Engineer: The target is a phage protein, and the site mixes hydrophobic, polar and charged side chains across helices and a loop. How does a nanobody cover the greasy parts without burying polar groups that have no partner?

The target sequence is: MNIMQFKSLLKSMYEETKQNDPIVANVYIEIGWAVNRLLDNNELSPFDDYDRVEEKIMNEINWKKTHIKEC

The starting nanobody is: EVQLVESGGGLVQPGRSLTLSCAASGFTVSTLTMTWYRQAPGKQRELVAFIHKGRADYADSVKGRFTISRDNAKNSIYLQMNSLRPEDTALYYCAADDTGESPLSSNPDYWGQGTQVTVSS

Predicted structure:
Amino acid sequence: MNIMQFKSLLKSMYEETKQNDPIVANVYIEIGWAVNRLLDNNELSPFDDYDRVEEKIMNEINWKKTHIKEC
Amino acid sequence: EVQLVESGGGLVQPGRSLTLSCAASGFTVSTLTMTWYRQAPGKQRELVAFIHKGRADYADSVKGRFTISRDNAKNSIYLQMNSLRPEDTALYYCAADDTGESPLSSNPDYWGQGTQVTVSS
């Protein structure tokens, strides 16, 4: 799937989790911001295959804003 | 109100060129992500070209043949299509997206009604 399809998936997953799992829903929001920053910086193309750029996206996430705790 | 109006479609022979235009009103094209999509009969809508600020990207199937551009004075974007092939036959849509405003904006917020491009002998 390309990056635009991946963003559509993020929106669907957020909508499915926002009421019952707000911590997980917020992870989707932060992934969305990471994708947007990479697109703005020309480090990601909307035509890139998600499977080939997954690590780049994961490395861009602002994990402190996801509120995922270490313990 | 935001409005997108595509034009420039038509019937052309293979190998010829065609320029599509998308005139925008209700917002400034220079501040948004603008895209061209196309949909052939019986197929899913696919992303063709993308322009955001000063950067353009293309689907592999059109790379080297299609060029997206922006004219801020006319508040318009264009798709120059060269070396057209029968498989480029589709309804072409201009779309606008406010990517910087939302982390989950995945589908364009605004769509035109489309302009038909037919490539046939």

Analyst: A ranked series of variants lets us examine that. Every structure and outcome here is a computed prediction, with no experimental confirmation. Each trial makes one substitution in the incumbent, the best design so far, and is compared with it. Numbering is sequential along each chain and follows no antibody scheme.

Engineer: What happens to binding if we go with D97F in CDR3?

Analyst: It is predicted to improve. The starting design has no reliable placement on the target, whereas this variant rests F97 against the target's helical M4. An aromatic ring probably suits methionine better than a carboxylate, which is costly to pull out of water. D97F is carried forward.

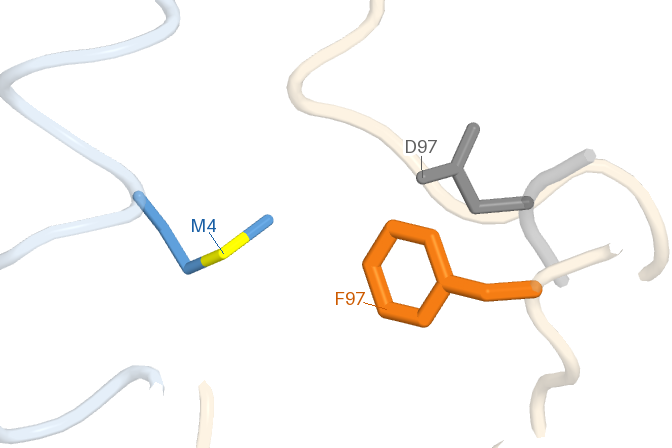
D97F beside target M4, with the old side chain gray, the new one orange and target residues blue. In every panel, a dashed line is a polar contact in that particular model; the text goes by what most predictions agree on, which may be fewer bonds.

Engineer: Imagine the incumbent with only S102D added, also in CDR3. How does its affinity compare?

Analyst: Predicted affinity is higher, so S102D stays. Serine and aspartate both hydrogen-bond through their backbone to target N36, so the contacts do not explain the gain.

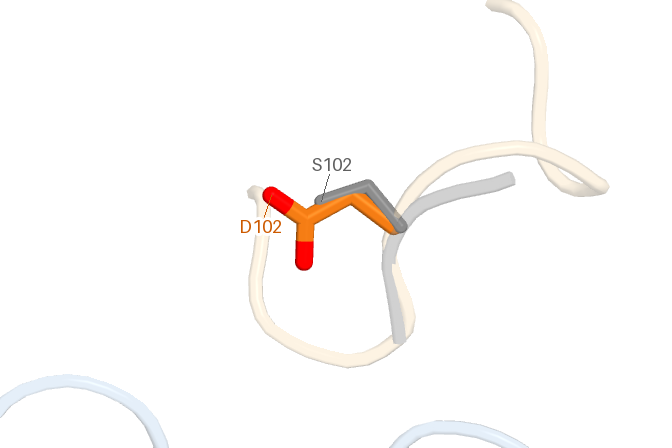
S102D, with no target residue near enough to be drawn.

Engineer: Is P103N, next along the loop, a favorable substitution?

Analyst: No, it is predicted to be strongly unfavorable. P103 nestles against I29, G32 and W33 on a target helix, and with asparagine the binder has no dependable pose. Proline's compact ring plausibly fills the space over the glycine while stiffening CDR3, and a flexible polar residue would do both poorly.

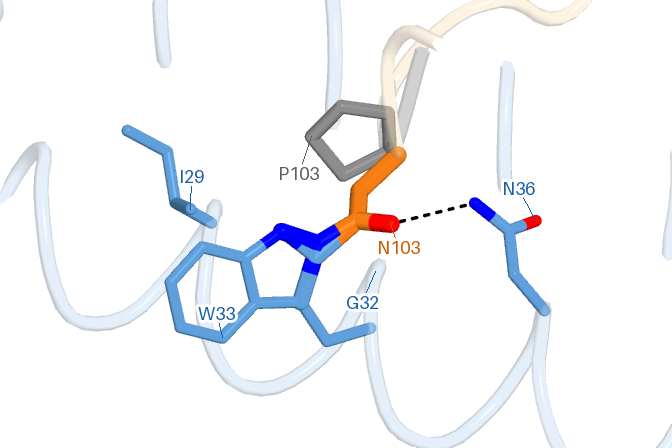
P103N with target I29, G32, W33 and N36.

Engineer: Tell me if G100K in CDR3 compromises binding.

Analyst: No, predicted binding is about the same. Glycine and lysine both only graze target W33, so the added side chain seems to find little to do. The incumbent keeps G100.

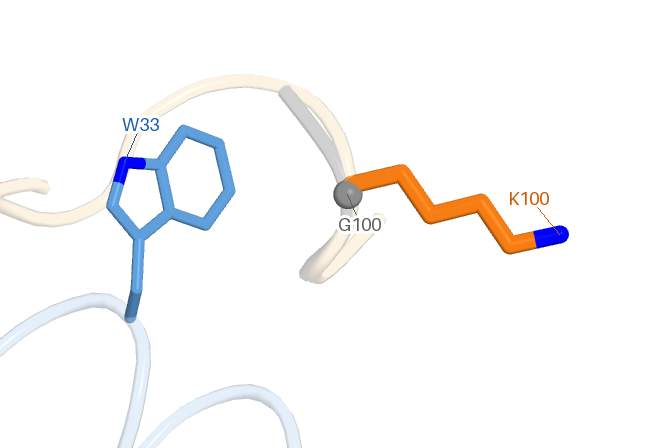
G100K beside target W33.

Engineer: What happens with L104I in CDR3?

Analyst: Modelled binding gets weaker. L104 sits among the target's helical residues L10, K11, Y14 and I29. Isoleucine keeps most of these neighbors but trades L10 for Y28. The two side chains are similarly hydrophobic, which suggests that the position of the branch matters.

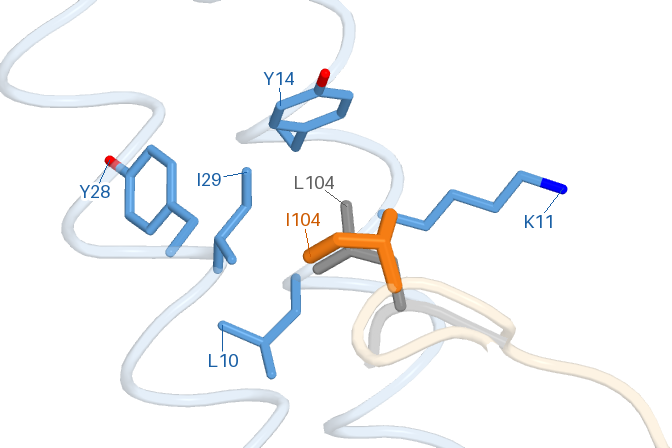
L104I among target L10, K11, Y14, Y28 and I29.

Engineer: Suppose the only difference is D57E in CDR2. Where does affinity stand?

Analyst: Lower than the incumbent's, by prediction. D57 hydrogen-bonds to S45 and lies against F47 in the target's loop. Glutamate preserves both interactions and also presses on S45, but binder F50 loses its packing on those residues, and binder H52 loses its backbone hydrogen bond to target N42. The extra methylene may push CDR2 out of position.

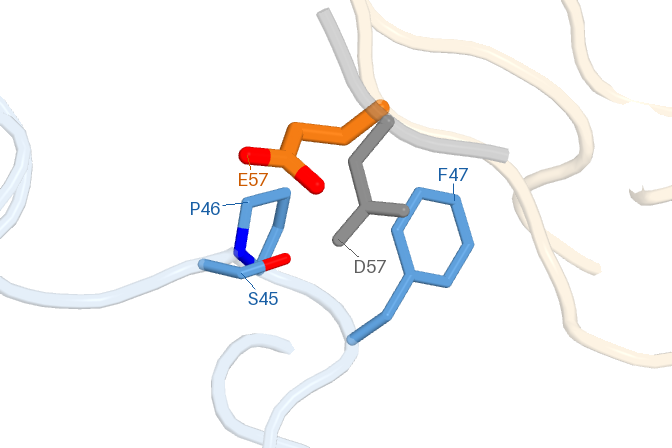
D57E with target S45, P46 and F47.

Engineer: Could you say whether A59L in CDR2 is favorable?

Analyst: It is predicted to be neutral. Either residue touches target F47, and the larger one reaches no new partner. Alanine appears sufficient and stays.

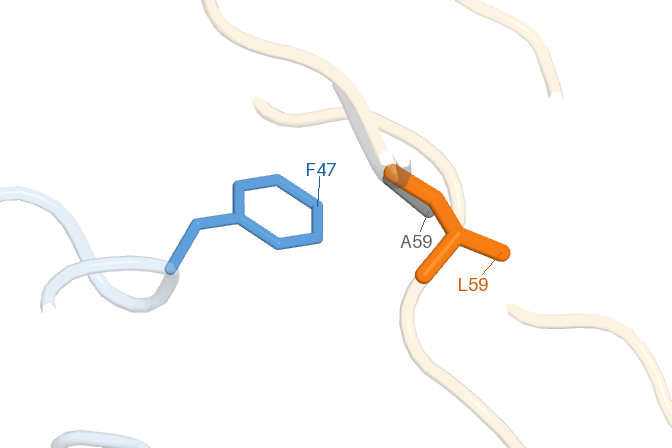
A59L beside target F47.

Engineer: Does P108A in CDR3 compromise binding?

Analyst: Yes, computed binding is weaker. Neither residue keeps a steady contact with the target, so the cause is unclear. Proline may help by restricting the shape of the loop.

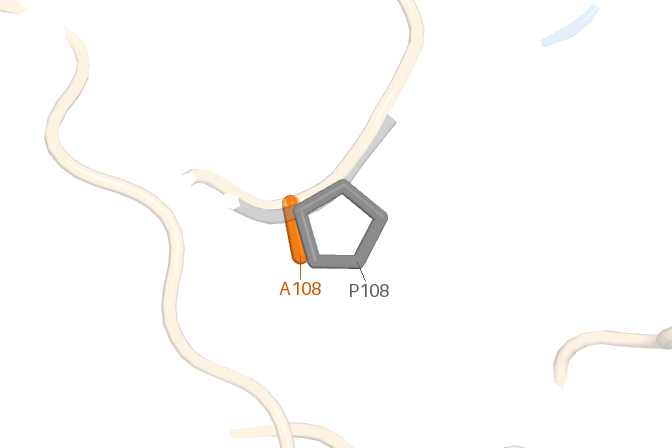
P108A, with no target residue close enough to show.

Engineer: What does G54S in CDR2 do to binding?

Analyst: Very little, as the prediction is roughly unchanged. Both residues just brush target N42, and the hydroxyl gains no hydrogen bond to the target. G54 remains.

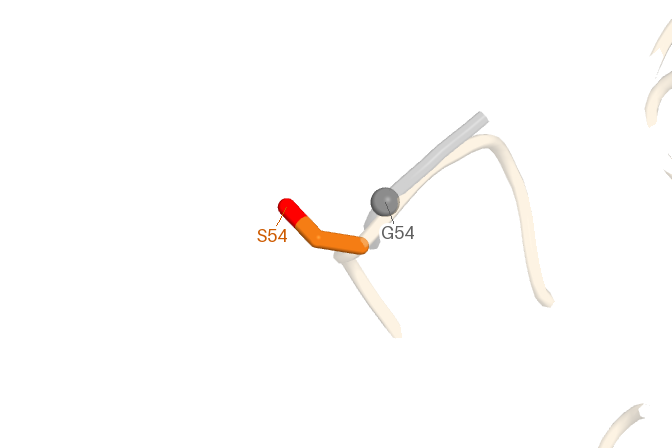
G54S, with no target residue within drawing range.

Engineer: Picture the incumbent with D57N in CDR2. How does affinity compare?

Analyst: It is predicted to be far lower. Asparagine retains the hydrogen bond to target S45 and the contact with F47, and adds packing on S45 and P46. However, binder F50 again comes away from S45 and F47, and binder H52 loses its hydrogen bond to the backbone of target D40. Taken with D57E, this suggests that both aspartate's length and its charge help seat CDR2.

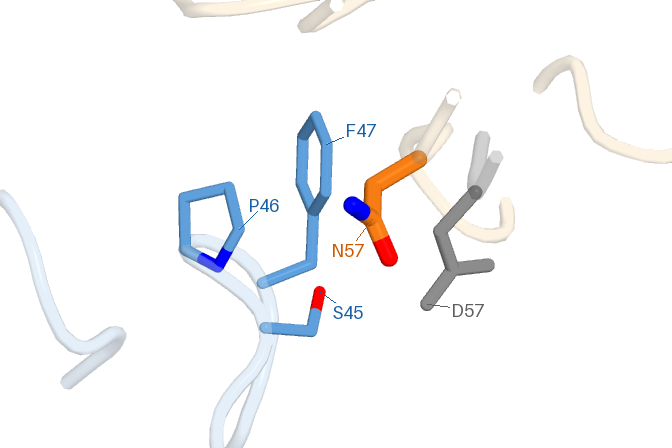
D57N with target S45, P46 and F47.

Engineer: Is S106R in CDR3 favorable for binding?

Analyst: No, it is predicted to be very unfavorable. Serine fits against K7 and S8 on a target helix, while arginine lies against S8 and K11. A bulky cation probably fits badly beside those lysines, though size and charge are not separated here.

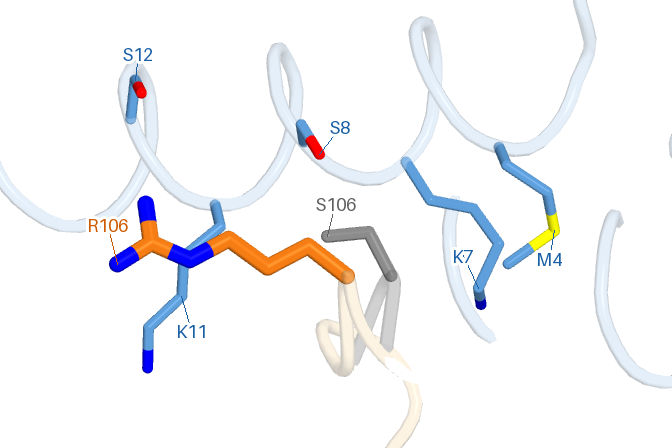
S106R with target M4, K7, S8, K11 and S12.

Engineer: Tell me whether L104V in CDR3 compromises binding.

Analyst: Yes, predicted binding suffers. Valine keeps leucine's contacts with target Y14 and I29 but no longer reaches L10 or K11. Binder S105 and S106 also lose their hold on target K7. Binder T99 gains a hydrogen bond to target D40, and S106 now touches K11, apparently without compensating. As with isoleucine, branching next to the backbone seems a poorer fit.

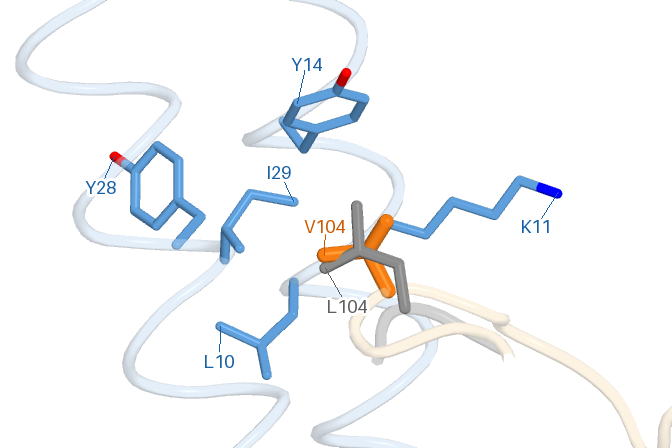
L104V among target L10, K11, Y14, Y28 and I29.

Engineer: What happens if we go with P103L in CDR3?

Analyst: Binding is predicted to get much weaker. Proline's fit against target I29, G32 and W33 gives way to an uncertain placement of the whole binder. Since a hydrophobic replacement fails as the polar one does, the ring's shape or backbone constraint is probably what counts.

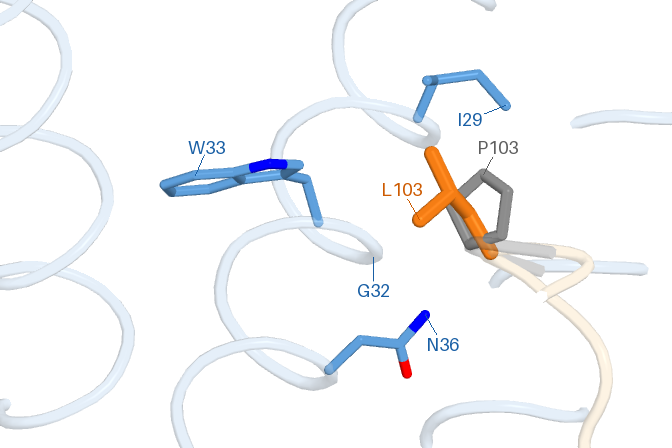
P103L with target I29, G32, W33 and N36.

Engineer: Imagine a version differing only by T33I in CDR1. What of its affinity?

Analyst: Predicted affinity is far higher, and this becomes the incumbent. Threonine has no lasting target contact, whereas isoleucine meets the target's helical L39. Binder T99 also gains packing against target D40. Exchanging a hydroxyl for more hydrocarbon likely lets the binder cover that leucine.

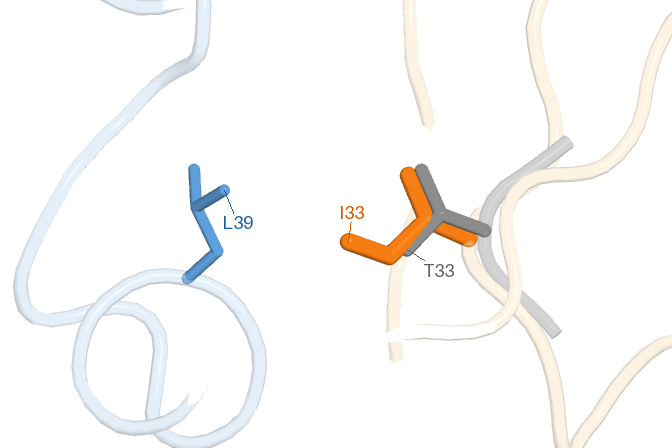
T33I beside target L39.

Engineer: With I33 in place, is G100K in CDR3 favorable?

Analyst: It is neutral in this prediction too. Where glycine skims target W33, lysine now forms a salt bridge with target D40. The cost of desolvating and ordering a lysine may cancel the attraction. It is not adopted.

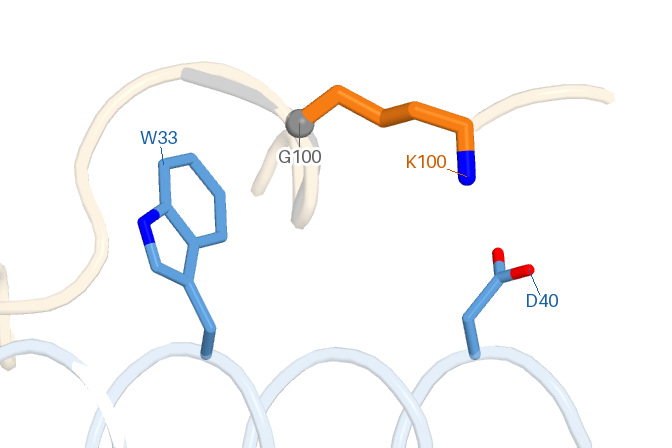
G100K with target W33 and D40.

Engineer: Does S105E in CDR3 compromise binding?

Analyst: No, modelled binding is intact and about equal. Both residues hydrogen-bond to target K7 through their backbone, which may explain why the side chain can change. The incumbent retains serine.

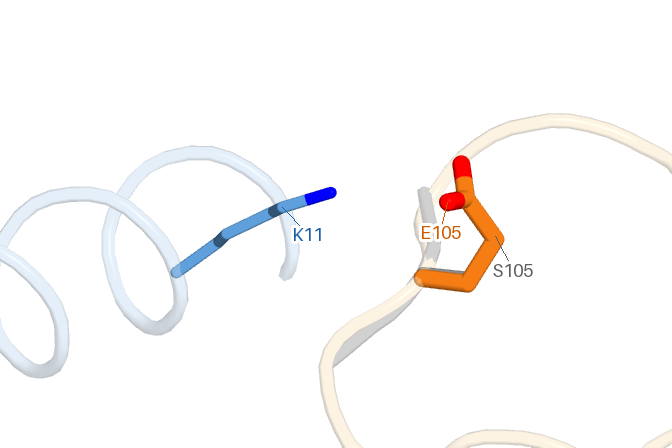
S105E beside target K11.

Engineer: What happens to binding with H52L in CDR2?

Analyst: It is expected to weaken. Histidine lies against target D40 and hydrogen-bonds to both its side chain and its backbone. Leucine touches D40 and N42 and keeps the backbone hydrogen bond to N42, but its side chain cannot hydrogen-bond. Binder K53 also loses its salt bridge to D40, while binder T99 swaps packing on D40 for a hydrogen bond. This acidic spot seems to want a polar partner.

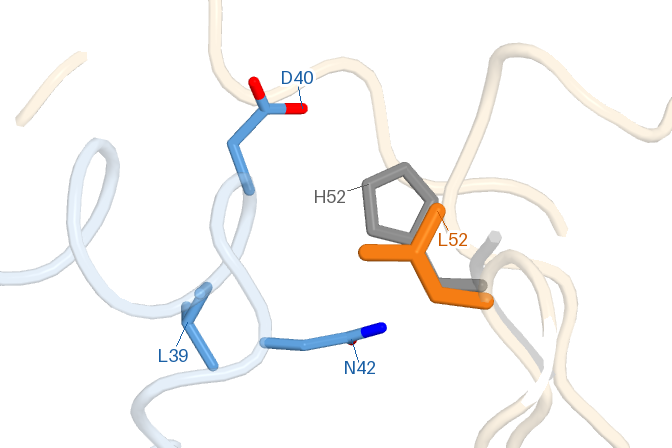
H52L with target L39, D40 and N42.

Engineer: If only R55V in CDR2 differs, how does affinity compare?

Analyst: Computed affinity is comparable. Arginine hydrogen-bonds to the backbone of target N42 and rests on N42 and S45. Valine keeps only the N42 packing, while binder T99 gains a hydrogen bond to target D40. Either that compensates or arginine's extra contacts are worth little. R55 stays.

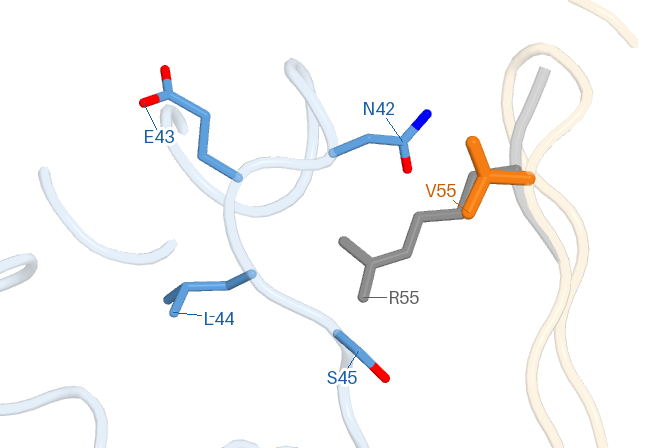
R55V with target N42, E43, L44 and S45.

Engineer: Is K53R in CDR2 a favorable substitution?

Analyst: It is predicted to be neither favorable nor harmful. Both residues form a salt bridge with target D40 and hydrogen-bond to its backbone, so either cation seems to serve. K53 is retained.

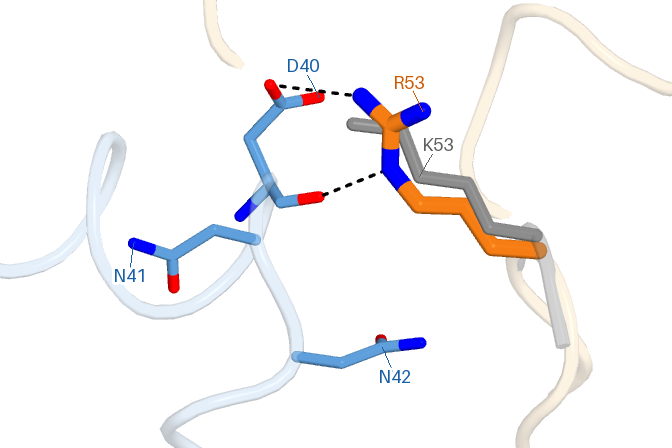
K53R with target D40, N41 and N42.

Engineer: Which design ranks best overall?

Analyst: The one carrying T33I, D97F and S102D. It ranks far above the start and has a confidently predicted interface.

Its sequence is: EVQLVESGGGLVQPGRSLTLSCAASGFTVSTLIMTWYRQAPGKQRELVAFIHKGRADYADSVKGRFTISRDNAKNSIYLQMNSLRPEDTALYYCAAFDTGEDPLSSNPDYWGQGTQVTVSS

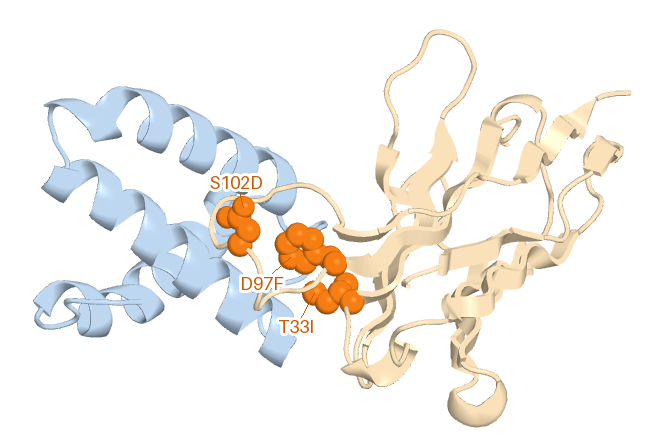
The final complex, with the target pale blue, the binder pale orange and the side chains from T33I, D97F and S102D as orange spheres.

Engineer: What does this target want from a binder?

Analyst: The predictions favor well-fitted hydrophobic side chains against the target's helices: binder I33 on L39, F97 on M4, P103 over I29, G32 and W33, and L104 among L10, K11, Y14 and I29. In CDR3 they also favor a small serine at 106 and, for reasons the contacts leave open, D102 and P108.

In CDR2 they favor a hydrogen-bonding histidine at 52 facing target D40, with either lysine or arginine at 53, and aspartate at 57 facing target S45. Binder F50 and framework L47 cover target P46 and F47, though no trial tests them directly.

The substitutions tried at binder positions 54, 55, 59, 100 and 105 make little predicted difference, even when one adds a salt bridge. The predictions argue against replacing either of those CDR3 prolines, beta-branching at 104, arginine at 106, leucine at 52, and lengthening or neutralizing D57.